Interviewer: The target is a DUF503 domain-containing protein from unclassified Candidatus Omnitrophota: MFVGCLKADIFIPYSRSLKDKRRVIRRIKHKVRNNFNVSVAEKPSDKWQTCELSFVCVNYAKDFVDKTISSIEKFISLDRDVQLVGIKIDVI

The starting antibody Fv, numbered sequentially along each chain, is: VH: EVQLVESGGGLVQPGGSLRLSCAASGFTVGGQEIHWVRQAPGKGLEWVASITIAFDTISYADSVKGRFTISADTSKNTAYLQMNSLRAEDTAVYYCARLLYSYGNYWGQGTLVTVSS VL: DIQMTQSPSSLSASVGDRVTITCRASQSIYFLLAWYQQKPGKAPKLLIYSADTLESGVPSRFSGSRSGTDFTLTISSLQPEDFATYYCQQSYSTPWTFGQGTKVEIK

Backbone model:
Amino acid sequence: MFVGCLKADIFIPYSRSLKDKRRVIRRIKHKVRNNFNVSVAEKPSDKWQTCELSFVCVNYAKDFVDKTISSIEKFISLDRDVQLVGIKIDVI
Amino acid sequence: EVQLVESGGGLVQPGGSLRLSCAASGFTVGGQEIHWVRQAPGKGLEWVASITIAFDTISYADSVKGRFTISADTSKNTAYLQMNSLRAEDTAVYYCARLLYSYGNYWGQGTLVTVSS
Amino acid sequence: DIQMTQSPSSLSASVGDRVTITCRASQSIYFLLAWYQQKPGKAPKLLIYSADTLESGVPSRFSGSRSGTDFTLTISSLQPEDFATYYCQQSYSTPWTFGQGTKVEIK
Repeated sequence: MFVGCLKADIFIPYSRSLKDKRRVIRRIKHKVRNNFNVSVAEKPSDKWQTCELSFVCVNYAKDFVDKTISSIEKFISLDRDVQLVGIKIDVI
Repeated sequence: EVQLVESGGGLVQPGGSLRLSCAASGFTVGGQEIHWVRQAPGKGLEWVASITIAFDTISYADSVKGRFTISADTSKNTAYLQMNSLRAEDTAVYYCARLLYSYGNYWGQGTLVTVSS
Repeated sequence: DIQMTQSPSSLSASVGDRVTITCRASQSIYFLLAWYQQKPGKAPKLLIYSADTLESGVPSRFSGSRSGTDFTLTISSLQPEDFATYYCQQSYSTPWTFGQGTKVEIK
């Protein structure tokens, strides 16, 4: 059994308020949960242009965990409203 | 259009000091990770330092810790590398770069620092 | 620090050849590996990020792959503009580290 964890530091260049941040981050969380079998958590913060998201998945196939993690990273990196500026990966 | 322009290179004696500047346009320095990478003549690339203001992160290569200081001034949209106690092995072209974990990486054209007697 | 061991250090090839360059990380870096091309007097240019993803505008003859801590850059059919030095770089942890470079020359 393998557990994959991705911690993503996200910059939101066009956000002007916490409302703007929530709209962008909710959309990303919704899309990720709909396309991947993962748990998603957002670190609480009052900063309106930054966000830390964590993703966790489990599978008996290591390749599936690796692919899920890399697919989520690619998905976020291609989003027009955000920039992925930090990543931490751990597969146990 | 994203641009990074390095300045401040030149000839300096061993033990001397020099401050490099990296003027950015087309993006805001405060939210982005800015890196300094150097290349000695005829040699490979060596990462030197990085700063991310939005996430309060500064990092240095072991070869420059205690001698070099990276900083940024968001009001001027400029990053800096203060280089003290310079040595001959610090001679290199110094690049400033915006490096992301995805597409959109940009490099300046570099500024030459020569440390010699 | 994570050491990136790149091989070969140089190679000679003809236009149209298939070229393979390898890079080994001293520990797991997952997929956090980039490939750069550098021509003399120029800044490095990103070719591939996240081990296997082409940067926008990079020709499809370039590809990247990963097997554990071993990473491969492949040029399927070498072109005259591909004669350059190639570097791998890990972005898993600071200090970021580069491979030593592979110079690709005309045979």

Designer: All structures and all verdicts on binding here are computed, not measured.

Interviewer: Should heavy-chain G30Y with light-chain Y92N go into affinity maturation?

Designer: Yes, the pair is predicted to boost binding and becomes the current lead. In CDR-H1, Gly30 has no lasting contact, whereas Tyr30 lies against target Phe11, plausibly a good match of aromatic rings. In CDR-L3, Asn92 brushes target Lys88 and Ile89, where tyrosine only grazed Ile89. Heavy-chain Tyr101 also trades target Val85 and Gly86 for Glu73. Neither substitution can take sole credit.

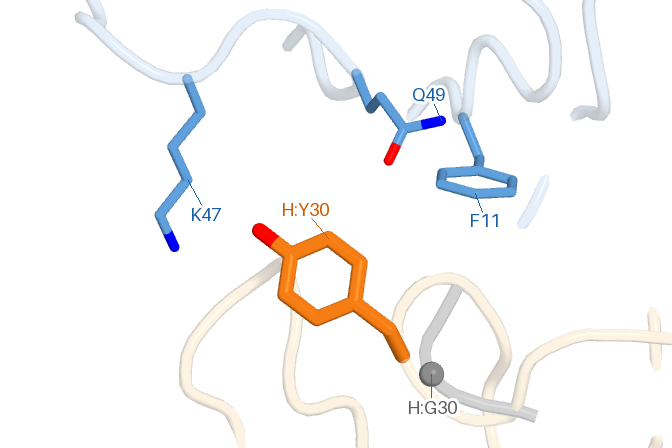
Heavy-chain G30Y near target Phe11, Lys47 and Gln49, with the old side chain gray, the new one orange and target residues blue. Here and below, any dashes link polar atoms that lie close in one sampled model; the discussion ignores those that don't recur across predictions.

Interviewer: Does light-chain F31N/L32I give better affinity than the current lead?

Designer: No, predicted affinity is poorer. Phe31 in CDR-L1 covers target Ile69, Ser70, Glu73, Ile87 and Ile89, while the small, polar asparagine only skims part of that patch. Ile32 keeps leucine's contacts with target Ile87 and Ile89, so the missing ring is the likelier cause. A new hydrogen bond from light-chain Ser50 to target Glu73 doesn't compensate.

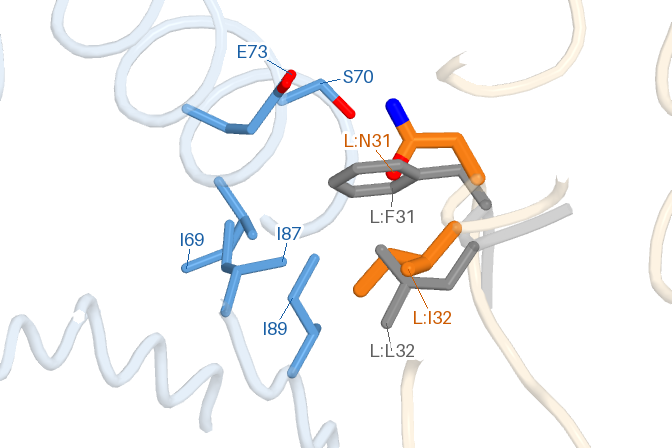
Light-chain F31N/L32I beside target Ile69, Ser70, Glu73, Ile87 and Ile89.

Interviewer: If heavy-chain G31D/D56E/Y103L were built, would it beat the current lead?

Designer: Probably not; it should fall far short, and no reliable pose emerges. In the lead, CDR-H1 Gly31 grazes target Phe11 and Val85, CDR-H2 Asp56 forms a salt bridge with target Lys47, and CDR-H3 Tyr103 brushes target Ser77 and Gln83. A charge beside hydrophobic residues or a lengthened salt-bridge partner could hurt, but that is conjecture.

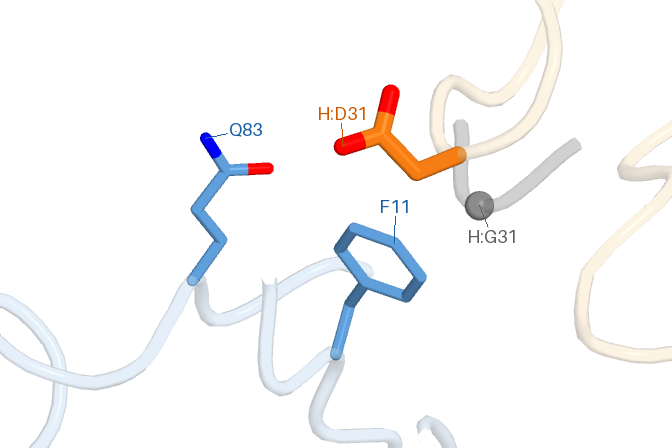
Heavy-chain G31D with target Phe11 and Gln83.

Interviewer: Is heavy-chain Y30F/G31K/F55W an upgrade or a downgrade?

Designer: A large predicted downgrade. Phe30 loses tyrosine's contact with target Phe11, which Lys31 takes up while hydrogen bonding to target Gln49. In CDR-H2, Trp55 keeps phenylalanine's contacts with target Asp9, Ile10 and Val85 but loses Thr50. The pose shifts, and light-chain Phe31 leaves target Ile69. The added bulk may push the binder out of place.

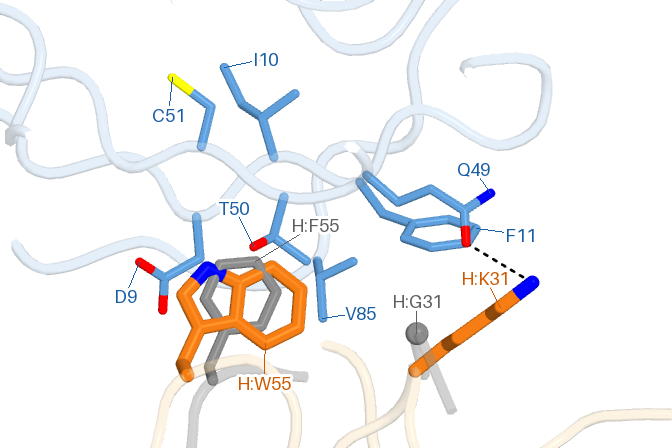
Heavy-chain F55W and G31K among target Asp9, Ile10, Phe11, Gln49, Thr50 and Val85.

Interviewer: After heavy-chain G31R/L100P and light-chain S50D, how well does it bind?

Designer: Probably far less well, and the model cannot place it convincingly. Arginine adds bulk at Gly31, and proline constrains the CDR-H3 backbone where Leu100 rests on target Val85. In CDR-L2, aspartate replaces a serine that grazes target Glu73, bringing like charges together. Any of these could be responsible.

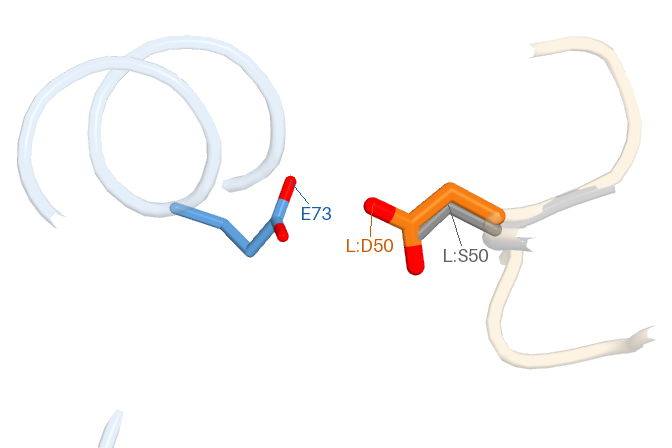
Light-chain S50D near target Glu73, with the variant laid onto the earlier design's pose.

Interviewer: Should heavy-chain Y30W/G31Y/Y101I go into affinity maturation?

Designer: No, it seems to undermine predicted binding badly. Trp30 loses target Phe11 and Tyr31 takes it over, echoing the earlier lysine variant. In CDR-H3, Tyr101 hydrogen bonds to target Glu73 and lies against Glu73, Leu84 and Ile87; isoleucine retains only Ile87. A large residue at heavy-chain 31 may displace its neighbor, though it never changes alone.

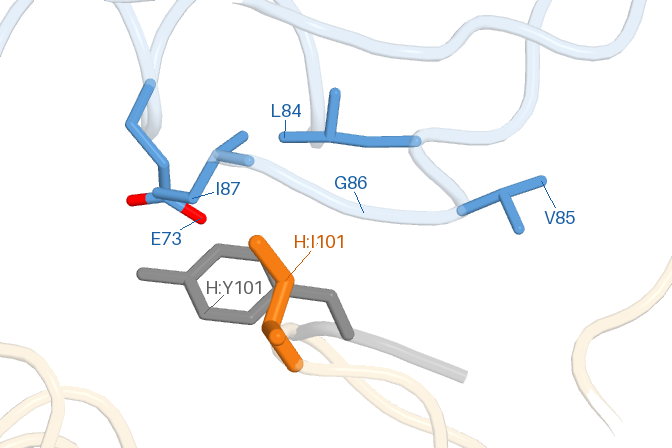
Heavy-chain Y101I beside target Glu73, Leu84 and Ile87.

Interviewer: Does heavy-chain L100E/Y101F/S102I improve on the current lead's affinity?

Designer: No, computed affinity is poorer. Glu100 still meets target Val85, but puts a charge against a hydrophobic side chain. Phe101 holds none of tyrosine's contacts. Ile102 settles on target Ser77, which serine only brushed, and heavy-chain Tyr103 gains target Gln83 and Leu84, including a hydrogen bond to the Leu84 backbone. Apparently these gains don't offset the costs.

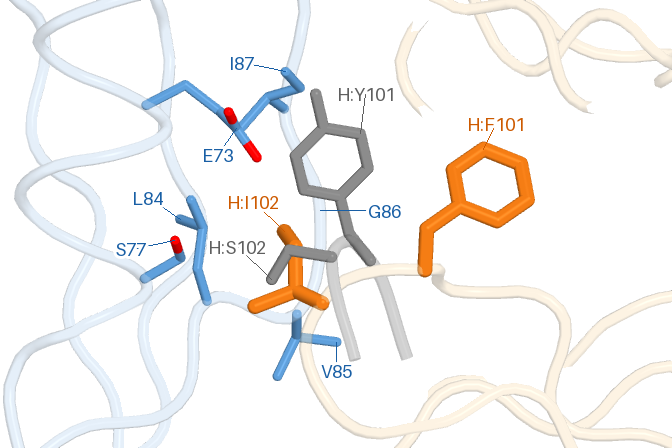
Heavy-chain Y101F/S102I near target Glu73, Ser77, Leu84 and Ile87.

Interviewer: Would a heavy-chain Q32R/L99F variant beat the current lead?

Designer: Probably not; they are predicted to be even. In CDR-H1, Arg32 preserves glutamine's hydrogen bond to target Gln83 and adds packing there. Position 99 in CDR-H3 makes no steady contact as leucine or phenylalanine. Heavy-chain Tyr101 regains target Val85 and Gly86, to no evident benefit.

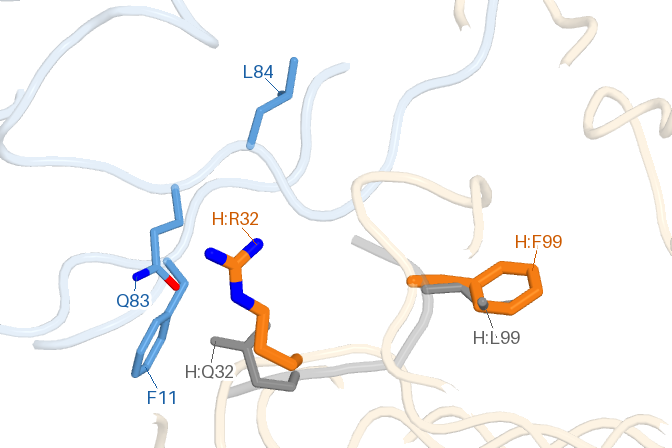
Heavy-chain Q32R/L99F with target Phe11, Gln83 and Leu84.

Interviewer: Is heavy-chain Y101S/S102T/Y103A an upgrade or a downgrade?

Designer: Neither; the prediction is a sideways move. Ser101 gives up tyrosine's hydrogen bond and packing, merely grazing target Val85 and Ile87. Thr102 now rests against target Glu73, and Ala103 drops the faint contacts with target Ser77 and Gln83. So Tyr101 looks dispensable, at least with threonine next door, and its loss alone may not explain the earlier setbacks.

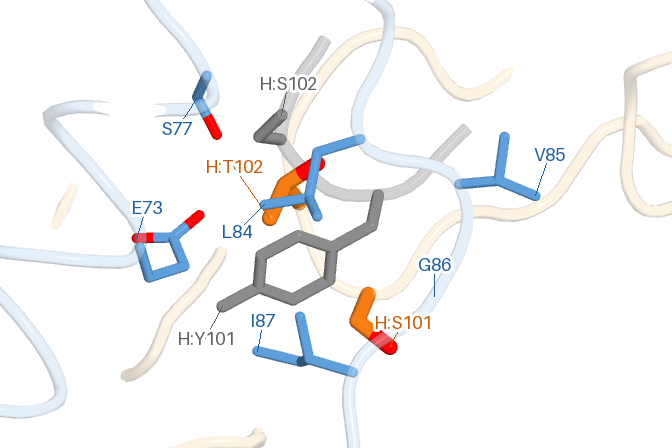
Heavy-chain Y101S/S102T near target Glu73, Ser77, Val85 and Ile87.

Interviewer: After heavy-chain G31S and light-chain D52Y, how well does it bind?

Designer: Probably about as well as before. Ser31 sits against target Phe11, which glycine only grazed, suggesting that a small side chain fits. Position 52 in CDR-L2 stays out of contact. Light-chain Asn92 gains a hydrogen bond to the target Ile89 backbone and heavy-chain Tyr101 reaches target Gly86, while light-chain Phe31 loses target Ile69.

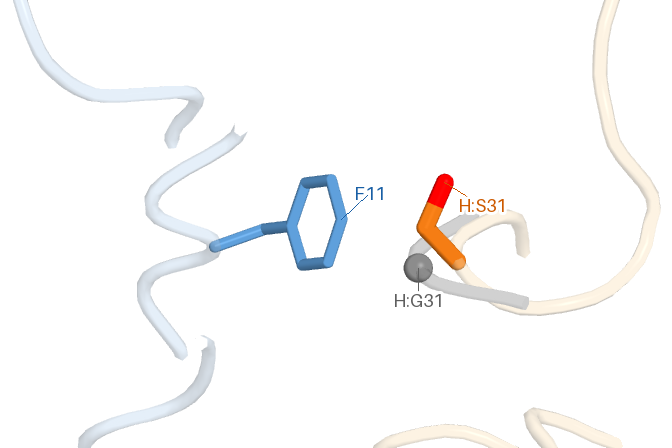
Heavy-chain G31S beside target Phe11.

Interviewer: Should light-chain F31V/S50K go into affinity maturation?

Designer: No, it is expected to weaken binding. Lys50 turns serine's faint contact with target Glu73 into a salt bridge, but Val31 loses the whole patch that phenylalanine covers. Valine is hydrophobic, so together with the asparagine result this suggests that the site needs the ring's size and reach.

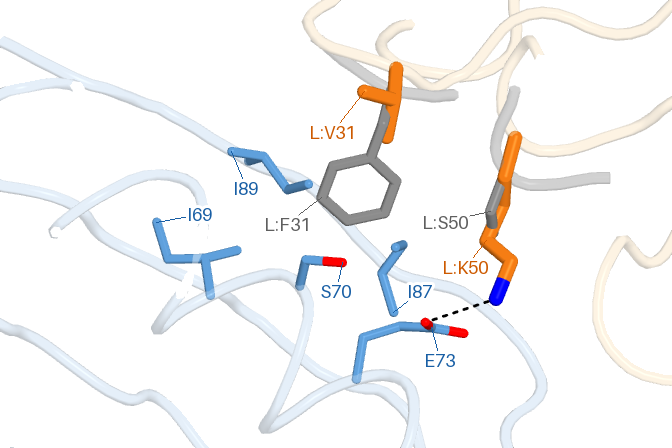
Light-chain F31V/S50K beside target Ile69, Ser70, Glu73, Ile87 and Ile89.

Interviewer: Does heavy-chain I53L with light-chain N92K give better affinity than the current lead?

Designer: No, predicted affinity is about equal. In CDR-H2, Leu53 loses isoleucine's slight contact with target Lys47. Lys92 still brushes target Ile89 but no longer Lys88. Heavy-chain Tyr101 exchanges packing on target Glu73 for Gly86. Both substituted positions are peripheral here, which may explain the tolerance.

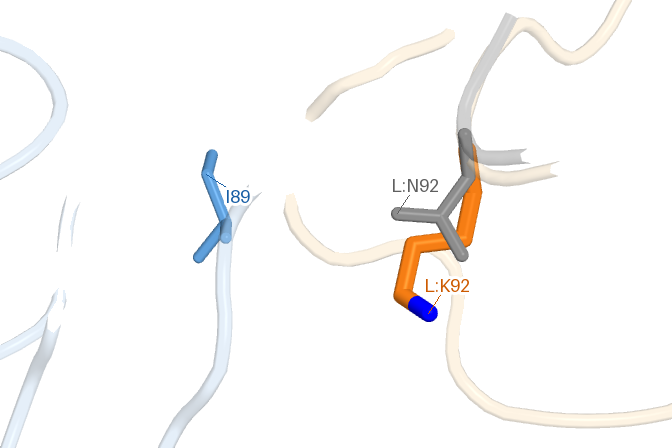
Light-chain N92K near target Ile89.

Interviewer: If heavy-chain Y101S/S102T with light-chain I29V were built, would it beat the current lead?

Designer: Most likely yes, by the prediction, and it becomes the current lead. Ser101 sheds tyrosine's contacts, while Thr102 firms up the contact with target Ser77. Heavy-chain Tyr103 now lies against target Gln83 and hydrogen bonds to the Val82 backbone. Light-chain Asn92 bonds to the target Ile89 backbone, though light-chain Phe31 loses target Ile87. Position 29 in CDR-L1 has no steady contact either way.

A smaller residue at 101 may let CDR-H3 settle differently. The earlier serine and threonine variant, which only drew level, lacks both Tyr103 and Val29, so either could account for the difference.

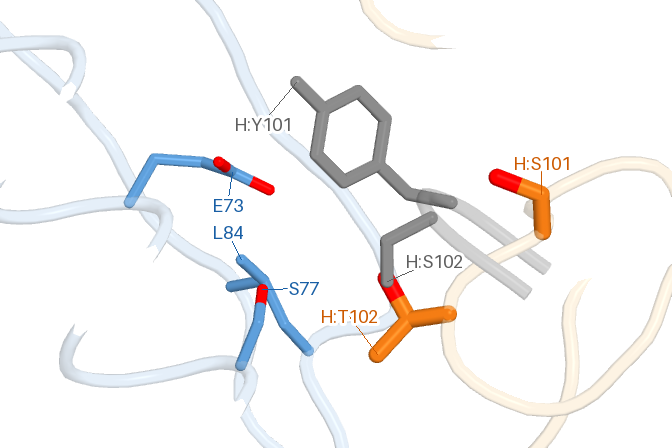
Heavy-chain Y101S/S102T near target Glu73, Ser77 and Leu84, with the old binder laid onto the new pose.

Interviewer: Is heavy-chain A54D with light-chain Y30F an upgrade or a downgrade?

Designer: A steep predicted downgrade, with no trustworthy pose. In the lead, CDR-H2 Ala54 hydrogen bonds through its backbone to target Lys47. CDR-L1 Tyr30 lies along target Ile89, Asp90 and Val91 and hydrogen bonds to the Val91 backbone. Losing its hydroxyl could break that bond, and Asp54 could disturb a loop that already carries Asp56. The two effects can't be separated.

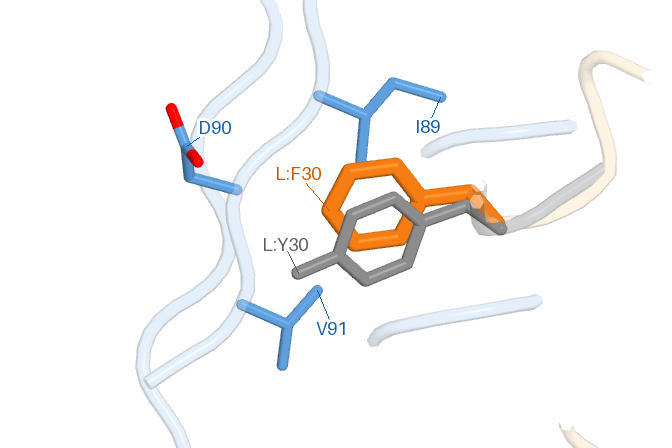
Light-chain Y30F beside target Ile89, Asp90 and Val91, with the variant laid onto the earlier design's pose.

Interviewer: With heavy-chain Q32R/L99F on this current lead, how well does it bind?

Designer: Probably far less well, although the pair was neutral earlier. Arg32 again bonds to and packs against target Gln83, and Phe99 stays out of contact. This time heavy-chain Thr102 loses target Ser77, and heavy-chain Tyr103 loses target Val82 and Gln83. A backbone hydrogen bond from heavy-chain Ser101 to target Leu84 and a salt bridge from light-chain Arg66 to target Asp66 don't rescue it. The larger side chains may conflict with the rearranged CDR-H3.

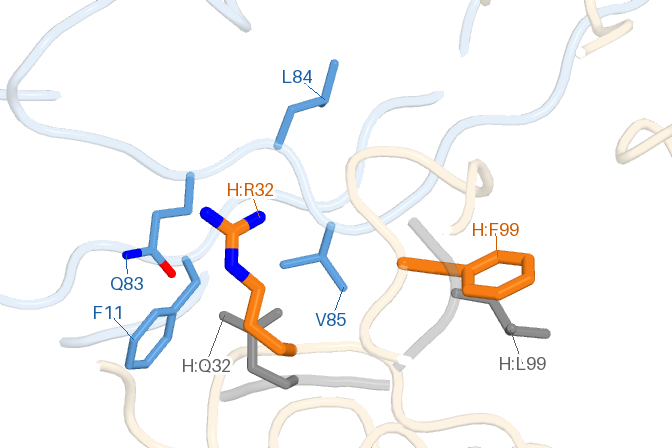
Heavy-chain Q32R/L99F with target Phe11, Gln83, Leu84 and Val85.

Interviewer: Should heavy-chain E33S/Y103A go into affinity maturation?

Designer: It's optional; predicted binding seems unaffected, so the current lead stays. Position 33 in CDR-H1 grazes target Val85 either way. Ala103 loses tyrosine's packing on target Gln83 and its hydrogen bonds to the Ser77 and Val82 backbones. However, heavy-chain Ser101 packs against target Ile87 and bonds to its backbone, while heavy-chain Thr102 moves from target Ser77 to Glu73. The loop seems able to compensate.

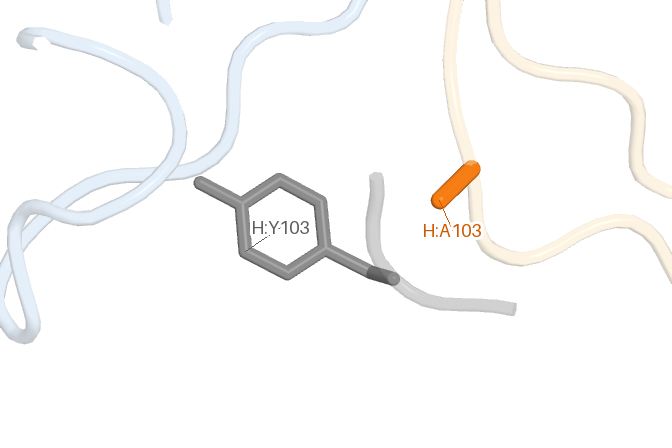
Heavy-chain Y103A, with the old binder laid onto the new pose and no target residue close enough to draw.

Interviewer: Which design is best overall?

Designer: The one carrying heavy-chain G30Y/Y101S/S102T and light-chain I29V/Y92N. It is predicted to bind far better than the start, with moderate confidence in the interface.

Its sequence is: VH: EVQLVESGGGLVQPGGSLRLSCAASGFTVYGQEIHWVRQAPGKGLEWVASITIAFDTISYADSVKGRFTISADTSKNTAYLQMNSLRAEDTAVYYCARLLSTYGNYWGQGTLVTVSS VL: DIQMTQSPSSLSASVGDRVTITCRASQSVYFLLAWYQQKPGKAPKLLIYSADTLESGVPSRFSGSRSGTDFTLTISSLQPEDFATYYCQQSNSTPWTFGQGTKVEIK

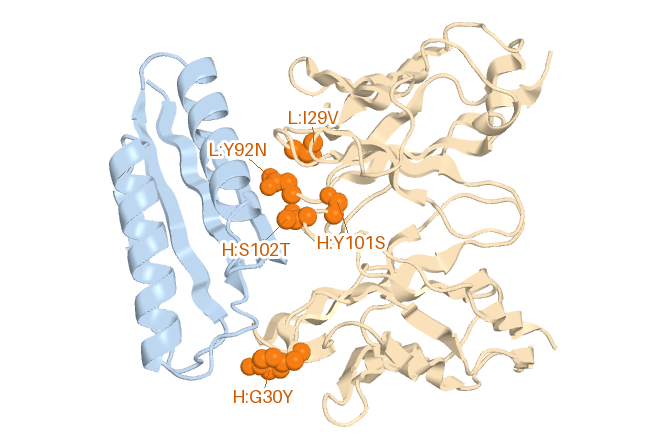
The whole final complex, with the target pale blue, the binder pale orange and side chains that differ from the start as orange spheres.

Interviewer: What does this target want from a binder?

Designer: The predictions favor aromatic and hydrophobic cover for its strands and neighboring helix, though every step changes several residues, so individual roles are inferred. On the light chain, they favor Phe31 across target Ile69, Ser70, Glu73 and Ile89, an aliphatic residue at 32 against target Ile87 and Ile89, and Tyr30 bonding to the target Val91 backbone.

On the heavy chain, they favor Tyr30 on target Phe11, glycine or serine at 31, Phe55 over target Asp9, Ile10, Thr50 and Val85, and Leu100 on target Val85. Polar support comes from Gln32 to target Gln83 and Asp56 to target Lys47. Small, polar Ser101 and Thr102 suit the target's helix and adjacent strand, while Tyr103 contributes contacts but appears replaceable.

They argue against shrinking light-chain Phe31, placing bulk or charge at heavy-chain 31, and pairing heavy-chain Arg32 and Phe99 with the remodeled CDR-H3. More tentatively, avoid new acidic residues near target Glu73 or Val85, and keep the hydroxyl on light-chain Tyr30.